# Nanobody contacts on a Deinococcus BON domain protein

The surface covered by this nanobody was mainly one side of a helix, together with nearby loop and strand residues and a patch closer to the N-terminus. It belongs to a BON domain-containing protein from Deinococcus psychrotolerans.

Target sequence: MPMGVVASVSDGWLTLSGQVEWQYQRNAAYNSVRFLSGAKNFTNLITLVSKPTSDDVQGRIQSALVRSAYVDASNITVNVKGDTVTLTGNVRSYMERDVIENAAWAAPGVLNVNDNVTVLD

Starting nanobody: QVQLQESGGGLVQAGGSLRLSCAASGSVSSRDVMGWYRQAPGKEREFVATILGEVRPAYADSVKGRFTISRDNAKNTVYLQMNSLKPEDTAVYYCAVEIEVPGYPGPYEKYWGQGTQVTVSS

Structure prediction before any mutation:
């Protein structure tokens, strides 16, 4: 039985969660709530019934890093094994390390993050 | 609707080079991340490379130093230059694009091409 979609609000942060079978259902859930008054921020954690593959997880993390203006993705190695992401490399600030670690946690299906990134002062 | 068409695959001797192309049509912009994945027979598909715009690439460790991803935003085309090819690079190579879902920030839909075969003989 597919799980329903749940919307929750905490401190102005609107979060959608649950599972759907197809991408169009995930999009529809977002569209039904995206203009609600009182929300400051929005996160869509709805997942598809199928388990994400490690290649897709790695690709999405790498894509998030290349999108970020705050990090140089070329110095970071992302390894995905099962539901665990291992990050290695060097950055110049704790903010950069936080951005990298957060990108890993945001990927679908990630349950553990081993953040071995070194901050060079 | 997004459509991706790969080309440039083929048979090549170990140590040789190939250049793959992937032309995108539909609603793909320079801000959408494009990338390459591959699947060898009997193995899981694996990430190869991704790029934002023309200048922000990232690579899997297994291909760093040998493969170069590039993108021509004017042609909406991404390329994969594959040098120093090894038999273990034999796979179907898939192009992908990550597009922000219309009307909200955050999650990205991934669209895939049909793939192009690369065979590296020893």
């Amino acid at each position: 039985m597919p799980m329903g979609v749940v919307a929750s609000v905490s401190d102005g942060w609107l979060t959608l969660s649950g599972q759907v079978e197809w991408q169009y259902q995930r999009n529809a859930a977002y569209n039904s709530v995206r203009f609600l008054s009182g929300a400051k921020n929005f996160t869509n954690l709805i997942t598809l019934v199928s388990k994400p593959t490690s290649d897709d997880v790695q690709g999405r993390i790498q894509s998030a890093l290349v999108r970020s203006a705050y990090v140089d993705a070329s110095n970071i190695t992302v390894n995905v094994k099962g539901d665990t992401v291992t990050l290695t490399g060097n950055v110049r600030s704790y903010m950069e390390r936080d951005v990298i670690e957060n990108a890993a946690w945001a990927a679908p299906g990630v349950l553990n993050v081993n953040d071995n990134v070194t901050v060079l002062d | 609707q997004v459509q991706l068409q790969e080309s440039g695959g083929g048979l090549v001797q170990a140590g040789g080079s190939l250049r793959l192309s992937c032309a995108a049509s539909g609603s793909v912009s320079s801000r959408d991340v494009m990338g390459w994945y591959r699947q060898a027979p009997g193995k899981e598909r694996e990430f190869v490379a991704t790029i934002l715009g023309e200048v922000r690439p990232a690579y899997a460790d297994s291909v760093k130093g040998r493969f170069t991803i590039s993108r021509d935003n004017a042609k909406n085309t991404v390329y994969l230059q594959m040098n120093s090819l090894k038999p273990e690079d034999t796979a179907v190579y898939y192009c992908a694009v990550e597009i922000e879902v219309p009307g909200y920030p955050g999650p990205y839909e991934k669209y895939w091409g049909q793939g192009t075969q690369v065979t590296v003989s020893s």

All structures were models, and all effects on binding were predicted from them rather than measured. Each candidate was made from, and compared with, the best design so far, called the template. Numbering is sequential along each chain and follows no antibody scheme. Changes are always in the binder.

## The CDR loops against the helix

The first candidate changed tyrosine 108 to leucine in CDR3. The tyrosine had packed against target Arg67, with its backbone hydrogen-bonded to target Arg60. The change was predicted to be deleterious, and no reliable binding mode emerged. An aromatic ring can lie flat against arginine, which leucine probably imitates poorly.

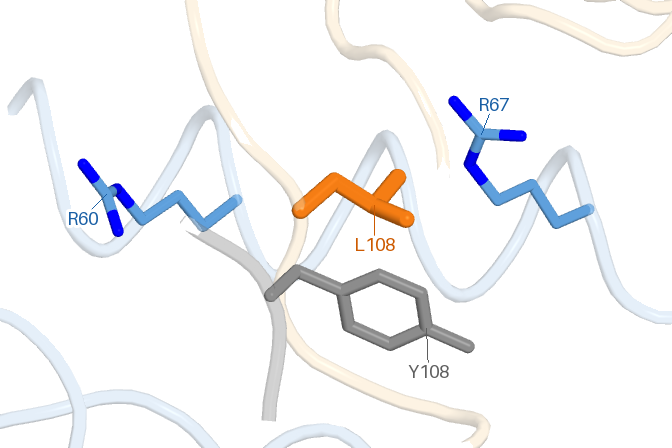
Tyrosine 108 to leucine near target Arg60 and Arg67, with the old side chain gray, the new one orange and target residues blue. Each close-up shows one of several predicted models, with close polar atoms joined by dashes; a bond that most other predictions lack is treated as absent in the text.

Next came proline 57 to alanine, glutamate 98 to methionine and proline 105 to alanine. Binder Pro57 had grazed target Val66, and binder Pro105 had no consistent contact. Binder Glu98 had formed a hydrogen bond with target Ser63 and a salt bridge with target Arg67. This candidate underperformed in silico and could not be placed with confidence. Losing the acid was a plausible cause, although it was not tested alone.

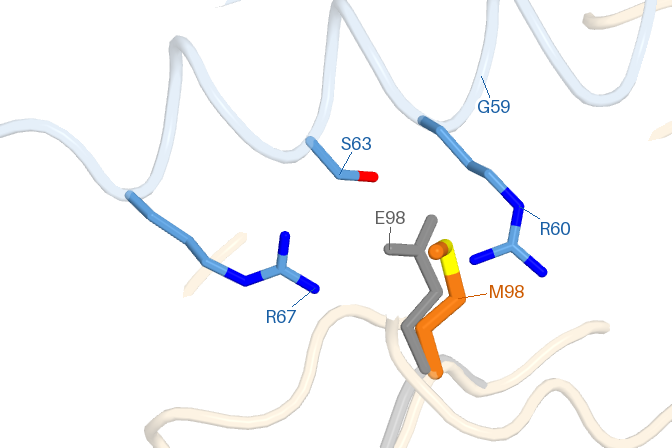
Glutamate 98 to methionine, overlaid on the template's pose, near target Arg60, Ser63 and Arg67.

In CDR2, alanine 58 to glutamine replaced a methyl group resting on target Gln62. The result was a poorer predicted binder. Its orientation was uncertain, perhaps because a long side chain had little room here.

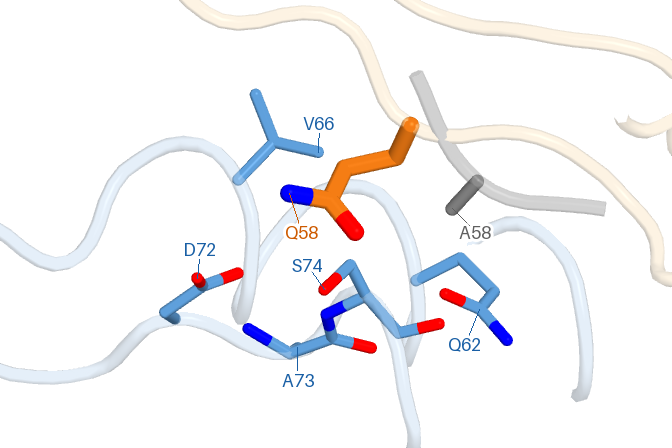
Alanine 58 to glutamine near target Gln62, Val66 and Ala73.

Another candidate combined valine 33 to tryptophan, glycine 103 to tyrosine and proline 105 to isoleucine. The CDR1 valine had nestled against target Ser63, Val66 and Arg67, the glycine had brushed target Arg34, and the proline lacked a regular partner. Together the changes were expected to reduce affinity. No dependable complex was modelled; tryptophan may have crowded the helix, but the other changes could also have contributed.

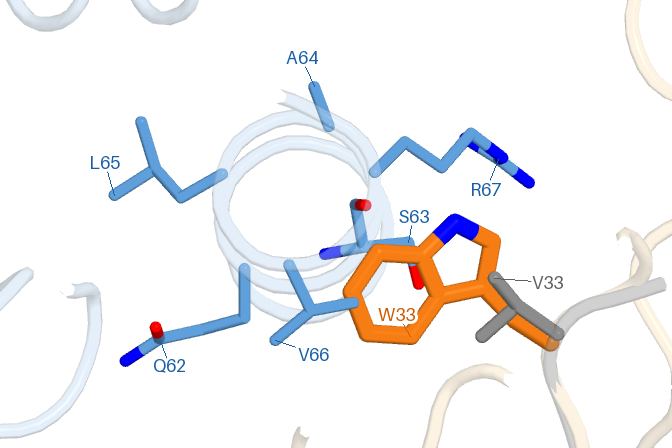
Valine 33 to tryptophan, overlaid on the template's pose, near target Ser63, Val66 and Arg67.

## CDR2 and the end of the helix

Leucine 52 to phenylalanine was paired with alanine 58 to glycine. The leucine had lain against target Val66 and Arg67, and the alanine against target Gln62. The pair was predicted to be beneficial and became the template. Phenylalanine kept the same partners, possibly covering them better with its broad ring, while glycine made only glancing contact. Binder Arg56 and Lys64 gained hydrogen bonds to the backbones of target Arg67 and Ile76, respectively, and binder Lys110 stopped packing against target Arg60. Neither change could be credited separately.

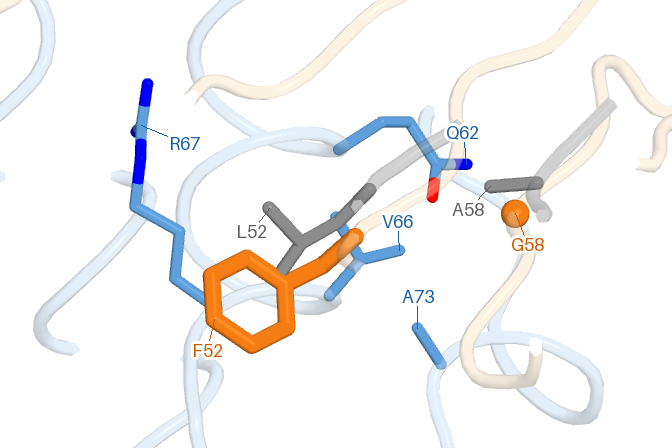
Leucine 52 to phenylalanine and alanine 58 to glycine near target Gln62, Val66 and Arg67.

Tyrosine 59 to arginine altered a residue whose backbone had hydrogen-bonded to target Gln62. This candidate was a much poorer predicted binder, with no convincing placement. A backbone contact did not explain the loss, but the ring may have supported the nanobody's own structure.

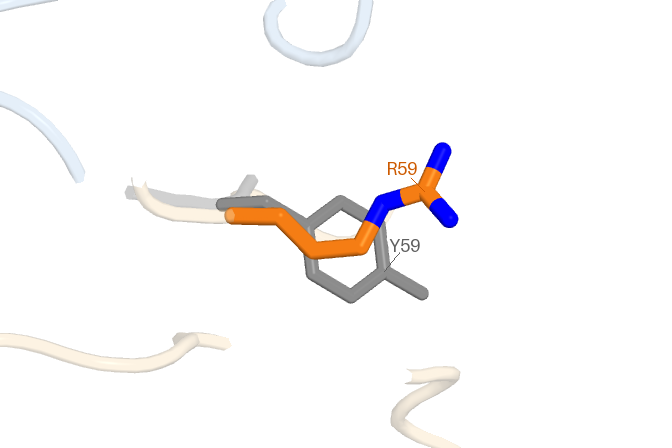
Tyrosine 59 to arginine, overlaid on the template's pose, with no target residue near enough to draw.

## CDR3 and the aromatic patch

Proline 107 to valine changed a CDR3 residue that had no lasting contact with the target. It outperformed the template in silico and was carried forward. Valine packed against target Trp22 and Tyr24, and binder Lys110 again leaned on target Arg60. A compact hydrophobic side chain apparently suited these rings, and removing proline may have let the loop adjust.

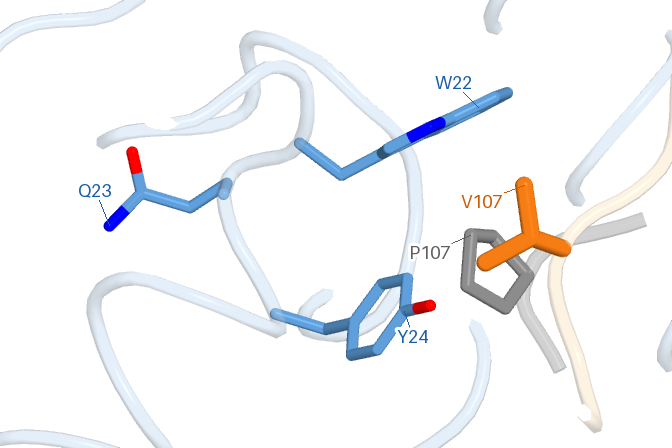
Proline 107 to valine near target Trp22, Gln23 and Tyr24.

Tyrosine 104 to aspartate followed. The tyrosine had touched target Tyr30 in the starting model but had no stable partner in this template. The change was expected to reduce affinity. Aspartate found no partner either, so the contacts left the result unexplained.

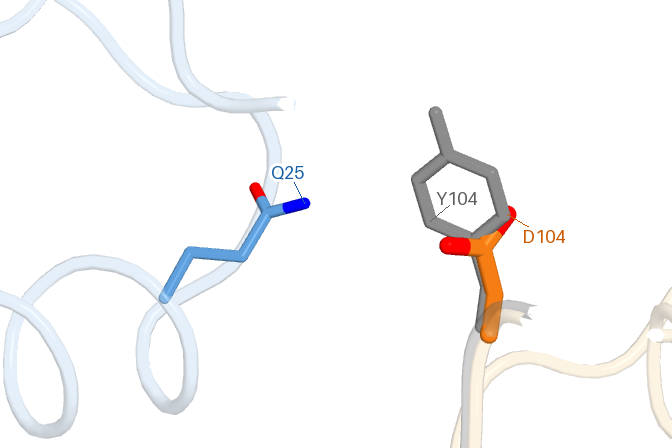
Tyrosine 104 to aspartate near target Gln25.

The next candidate carried phenylalanine 52 to isoleucine, tyrosine 104 to tryptophan and valine 107 to tyrosine. The phenylalanine had covered target Val66 and Arg67, the tyrosine had been largely free, and the valine had met target Trp22 and Tyr24. The combination was predicted to be strongly deleterious. Isoleucine kept its predecessor's partners, tryptophan reached target Tyr24 and Ala28, and the new tyrosine met target Tyr24 and Asn27. Binder Arg56, however, lost its hold on target Ser68 and Ala69. Added CDR3 bulk, the loss of the ring at 52, or both may have disturbed the fit.

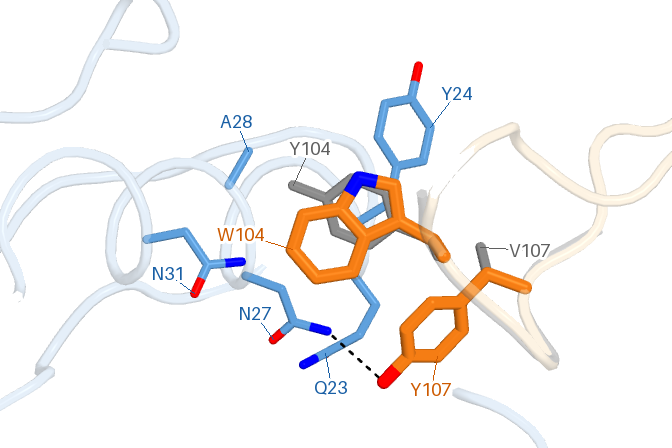
Valine 107 to tyrosine and tyrosine 104 to tryptophan near target Tyr24, Asn27 and Ala28, with the template overlaid on the new pose.

## The central helix face and the following loop

Phenylalanine 52 to asparagine came with proline 57 to isoleucine. The ring had rested on target Val66 and Arg67, while the proline had skimmed target Val66, Ala73 and Ser74. This candidate underperformed badly in silico. Asparagine hydrogen-bonded to the backbone of target Val66, and isoleucine formed a backbone-to-backbone bond with target Ser74. Yet position 52 no longer packed against target Arg67, and binder Arg56 lost its bond to that residue while settling against target Val66. The new polar contacts probably did not repay these losses.

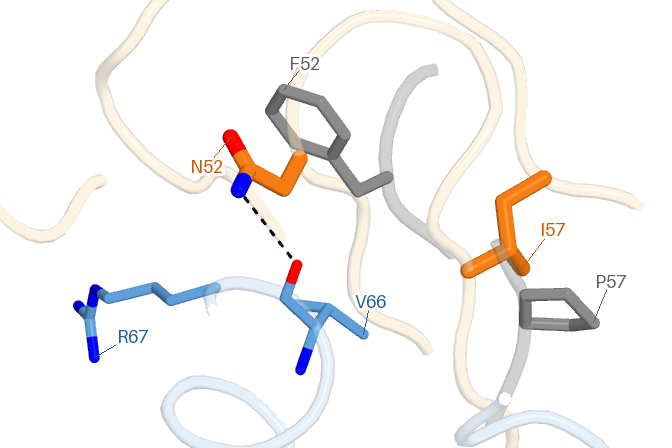
Phenylalanine 52 to asparagine and proline 57 to isoleucine, with target Val66 and Arg67.

Valine 33 to threonine and arginine 56 to serine were tried together. The valine had sat against target Ser63, Val66 and Arg67. The arginine had hydrogen-bonded to the backbone of target Val66, Arg67 and Ser68 and packed against target Ala69. The pair was expected to reduce affinity sharply, and the binding mode was unresolved. Serine was probably too short to reach those backbone groups, and threonine added polarity at a packed site.

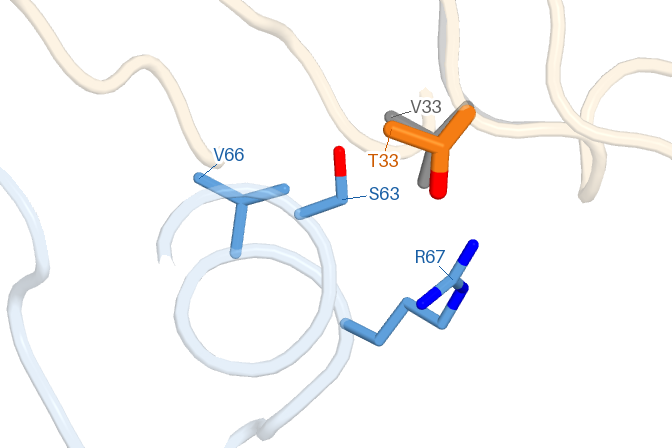
Valine 33 to threonine, overlaid on the template's pose, near target Ser63, Val66 and Arg67.

A further candidate joined arginine 56 to asparagine, glycine 58 to alanine and tyrosine 104 to tryptophan. The arginine had gripped the backbone at the end of the target helix, the glycine had grazed target Gln62, Val66 and Ala73, and the tyrosine had no fixed contact. A much poorer predicted binder resulted. Alanine packed against target Gln62 and tryptophan against target Tyr24 and Ala28, but asparagine only brushed target Val66. The missing arginine hydrogen bonds were the likeliest cause, though not an isolated one.

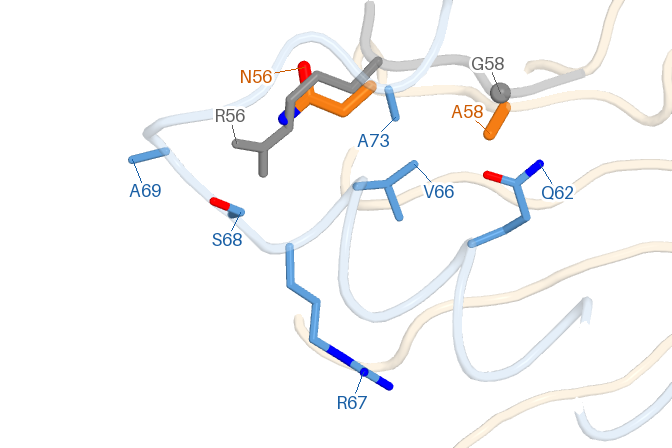
Arginine 56 to asparagine and glycine 58 to alanine near target Gln62, Val66, Arg67, Ser68 and Ala69.

Phenylalanine 52 to leucine and glycine 58 to glutamate replaced the ring on target Val66 and Arg67 and the glycine beside target Gln62. They were predicted to be highly deleterious, and no trustworthy arrangement was found. Leucine had been accommodated in the starting design, so suspicion fell more on glutamate, which is long like the earlier glutamine.

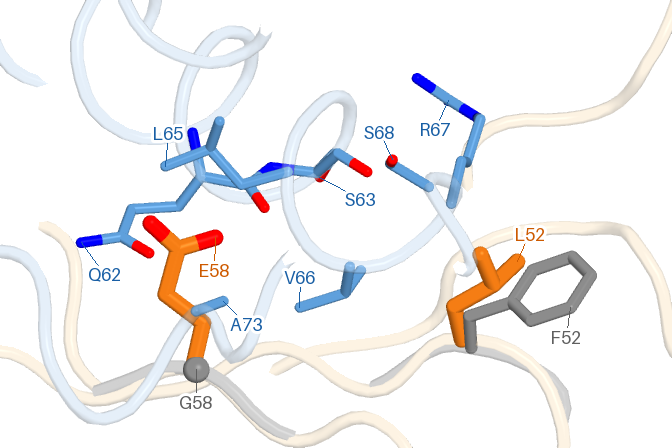
Phenylalanine 52 to leucine and glycine 58 to glutamate, overlaid on the template's pose, near target Gln62, Val66 and Arg67.

Threonine 50 to serine accompanied glutamate 98 to glycine. Both original residues had hydrogen-bonded to target Ser63; the threonine had also packed against target Gln62 and Val66, and the glutamate had paired with target Arg67. The candidate underperformed by a wide margin in silico, without a well-defined position on the target. Removing both a packing methyl group and a salt bridge probably undermined the center of the interface.

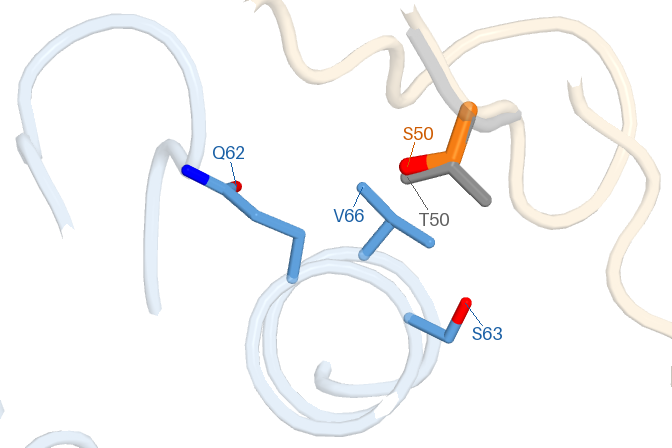
Threonine 50 to serine, overlaid on the template's pose, near target Gln62, Ser63 and Val66.

Proline 57 to alanine, glycine 58 to alanine and tyrosine 59 to phenylalanine altered a CDR2 stretch that lay only lightly against target Gln62, Val66, Ala73 and Ser74. These changes were expected to enhance affinity and were retained. Binder Ala58 packed against target Gln62, while its neighbors stayed peripheral. Binder Glu98 gained contact with target Arg60, and binder Arg56 lost its bond to target Ser68. The restored methyl group may have filled a small gap while phenylalanine preserved the ring, but their contributions were not separated.

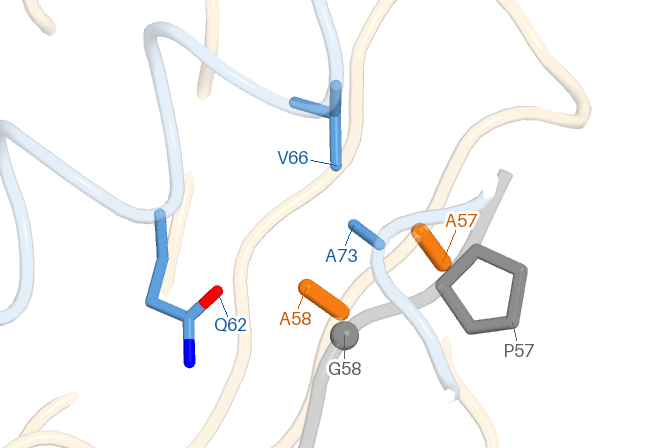
Glycine 58 to alanine and proline 57 to alanine near target Gln62, Val66 and Ala73.

## The whole interface

That last candidate was the best overall, a far better predicted binder than the start, with a confidently modelled interface. It differed from the start at Phe52, Ala57, Phe59 and Val107.

Final nanobody: QVQLQESGGGLVQAGGSLRLSCAASGSVSSRDVMGWYRQAPGKEREFVATIFGEVRAAFADSVKGRFTISRDNAKNTVYLQMNSLKPEDTAVYYCAVEIEVPGYPGVYEKYWGQGTQVTVSS

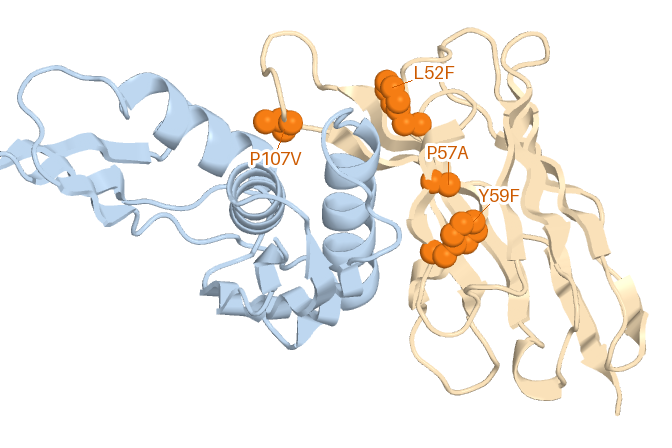
The final complex, with the target pale blue, the binder pale orange and side chains that differ from the start as orange spheres.

The predictions favored close packing around target Ser63, Val66 and Arg67. On the binder, this meant a compact hydrophobic Val33, Thr50 with its methyl and hydroxyl groups, aromatic Phe52 and Tyr108, acidic Glu98 for the salt bridge, and a long Arg56 to reach the target backbone. Of these, only position 108 was changed alone. Binder framework residues Tyr37, Arg45 and Phe47 covered the helix from target Asp55 to Gln62 and were never varied.

The models also preferred alanine or glycine at binder position 58, a ring at 59, tyrosine at 104, and valine at 107 facing target Tyr24. They argued against long side chains at 58, arginine at 59, aspartate at 104, shortening Arg56, removing the acid at 98, and adding bulk or hydrogen bonds at the expense of the central helix contacts.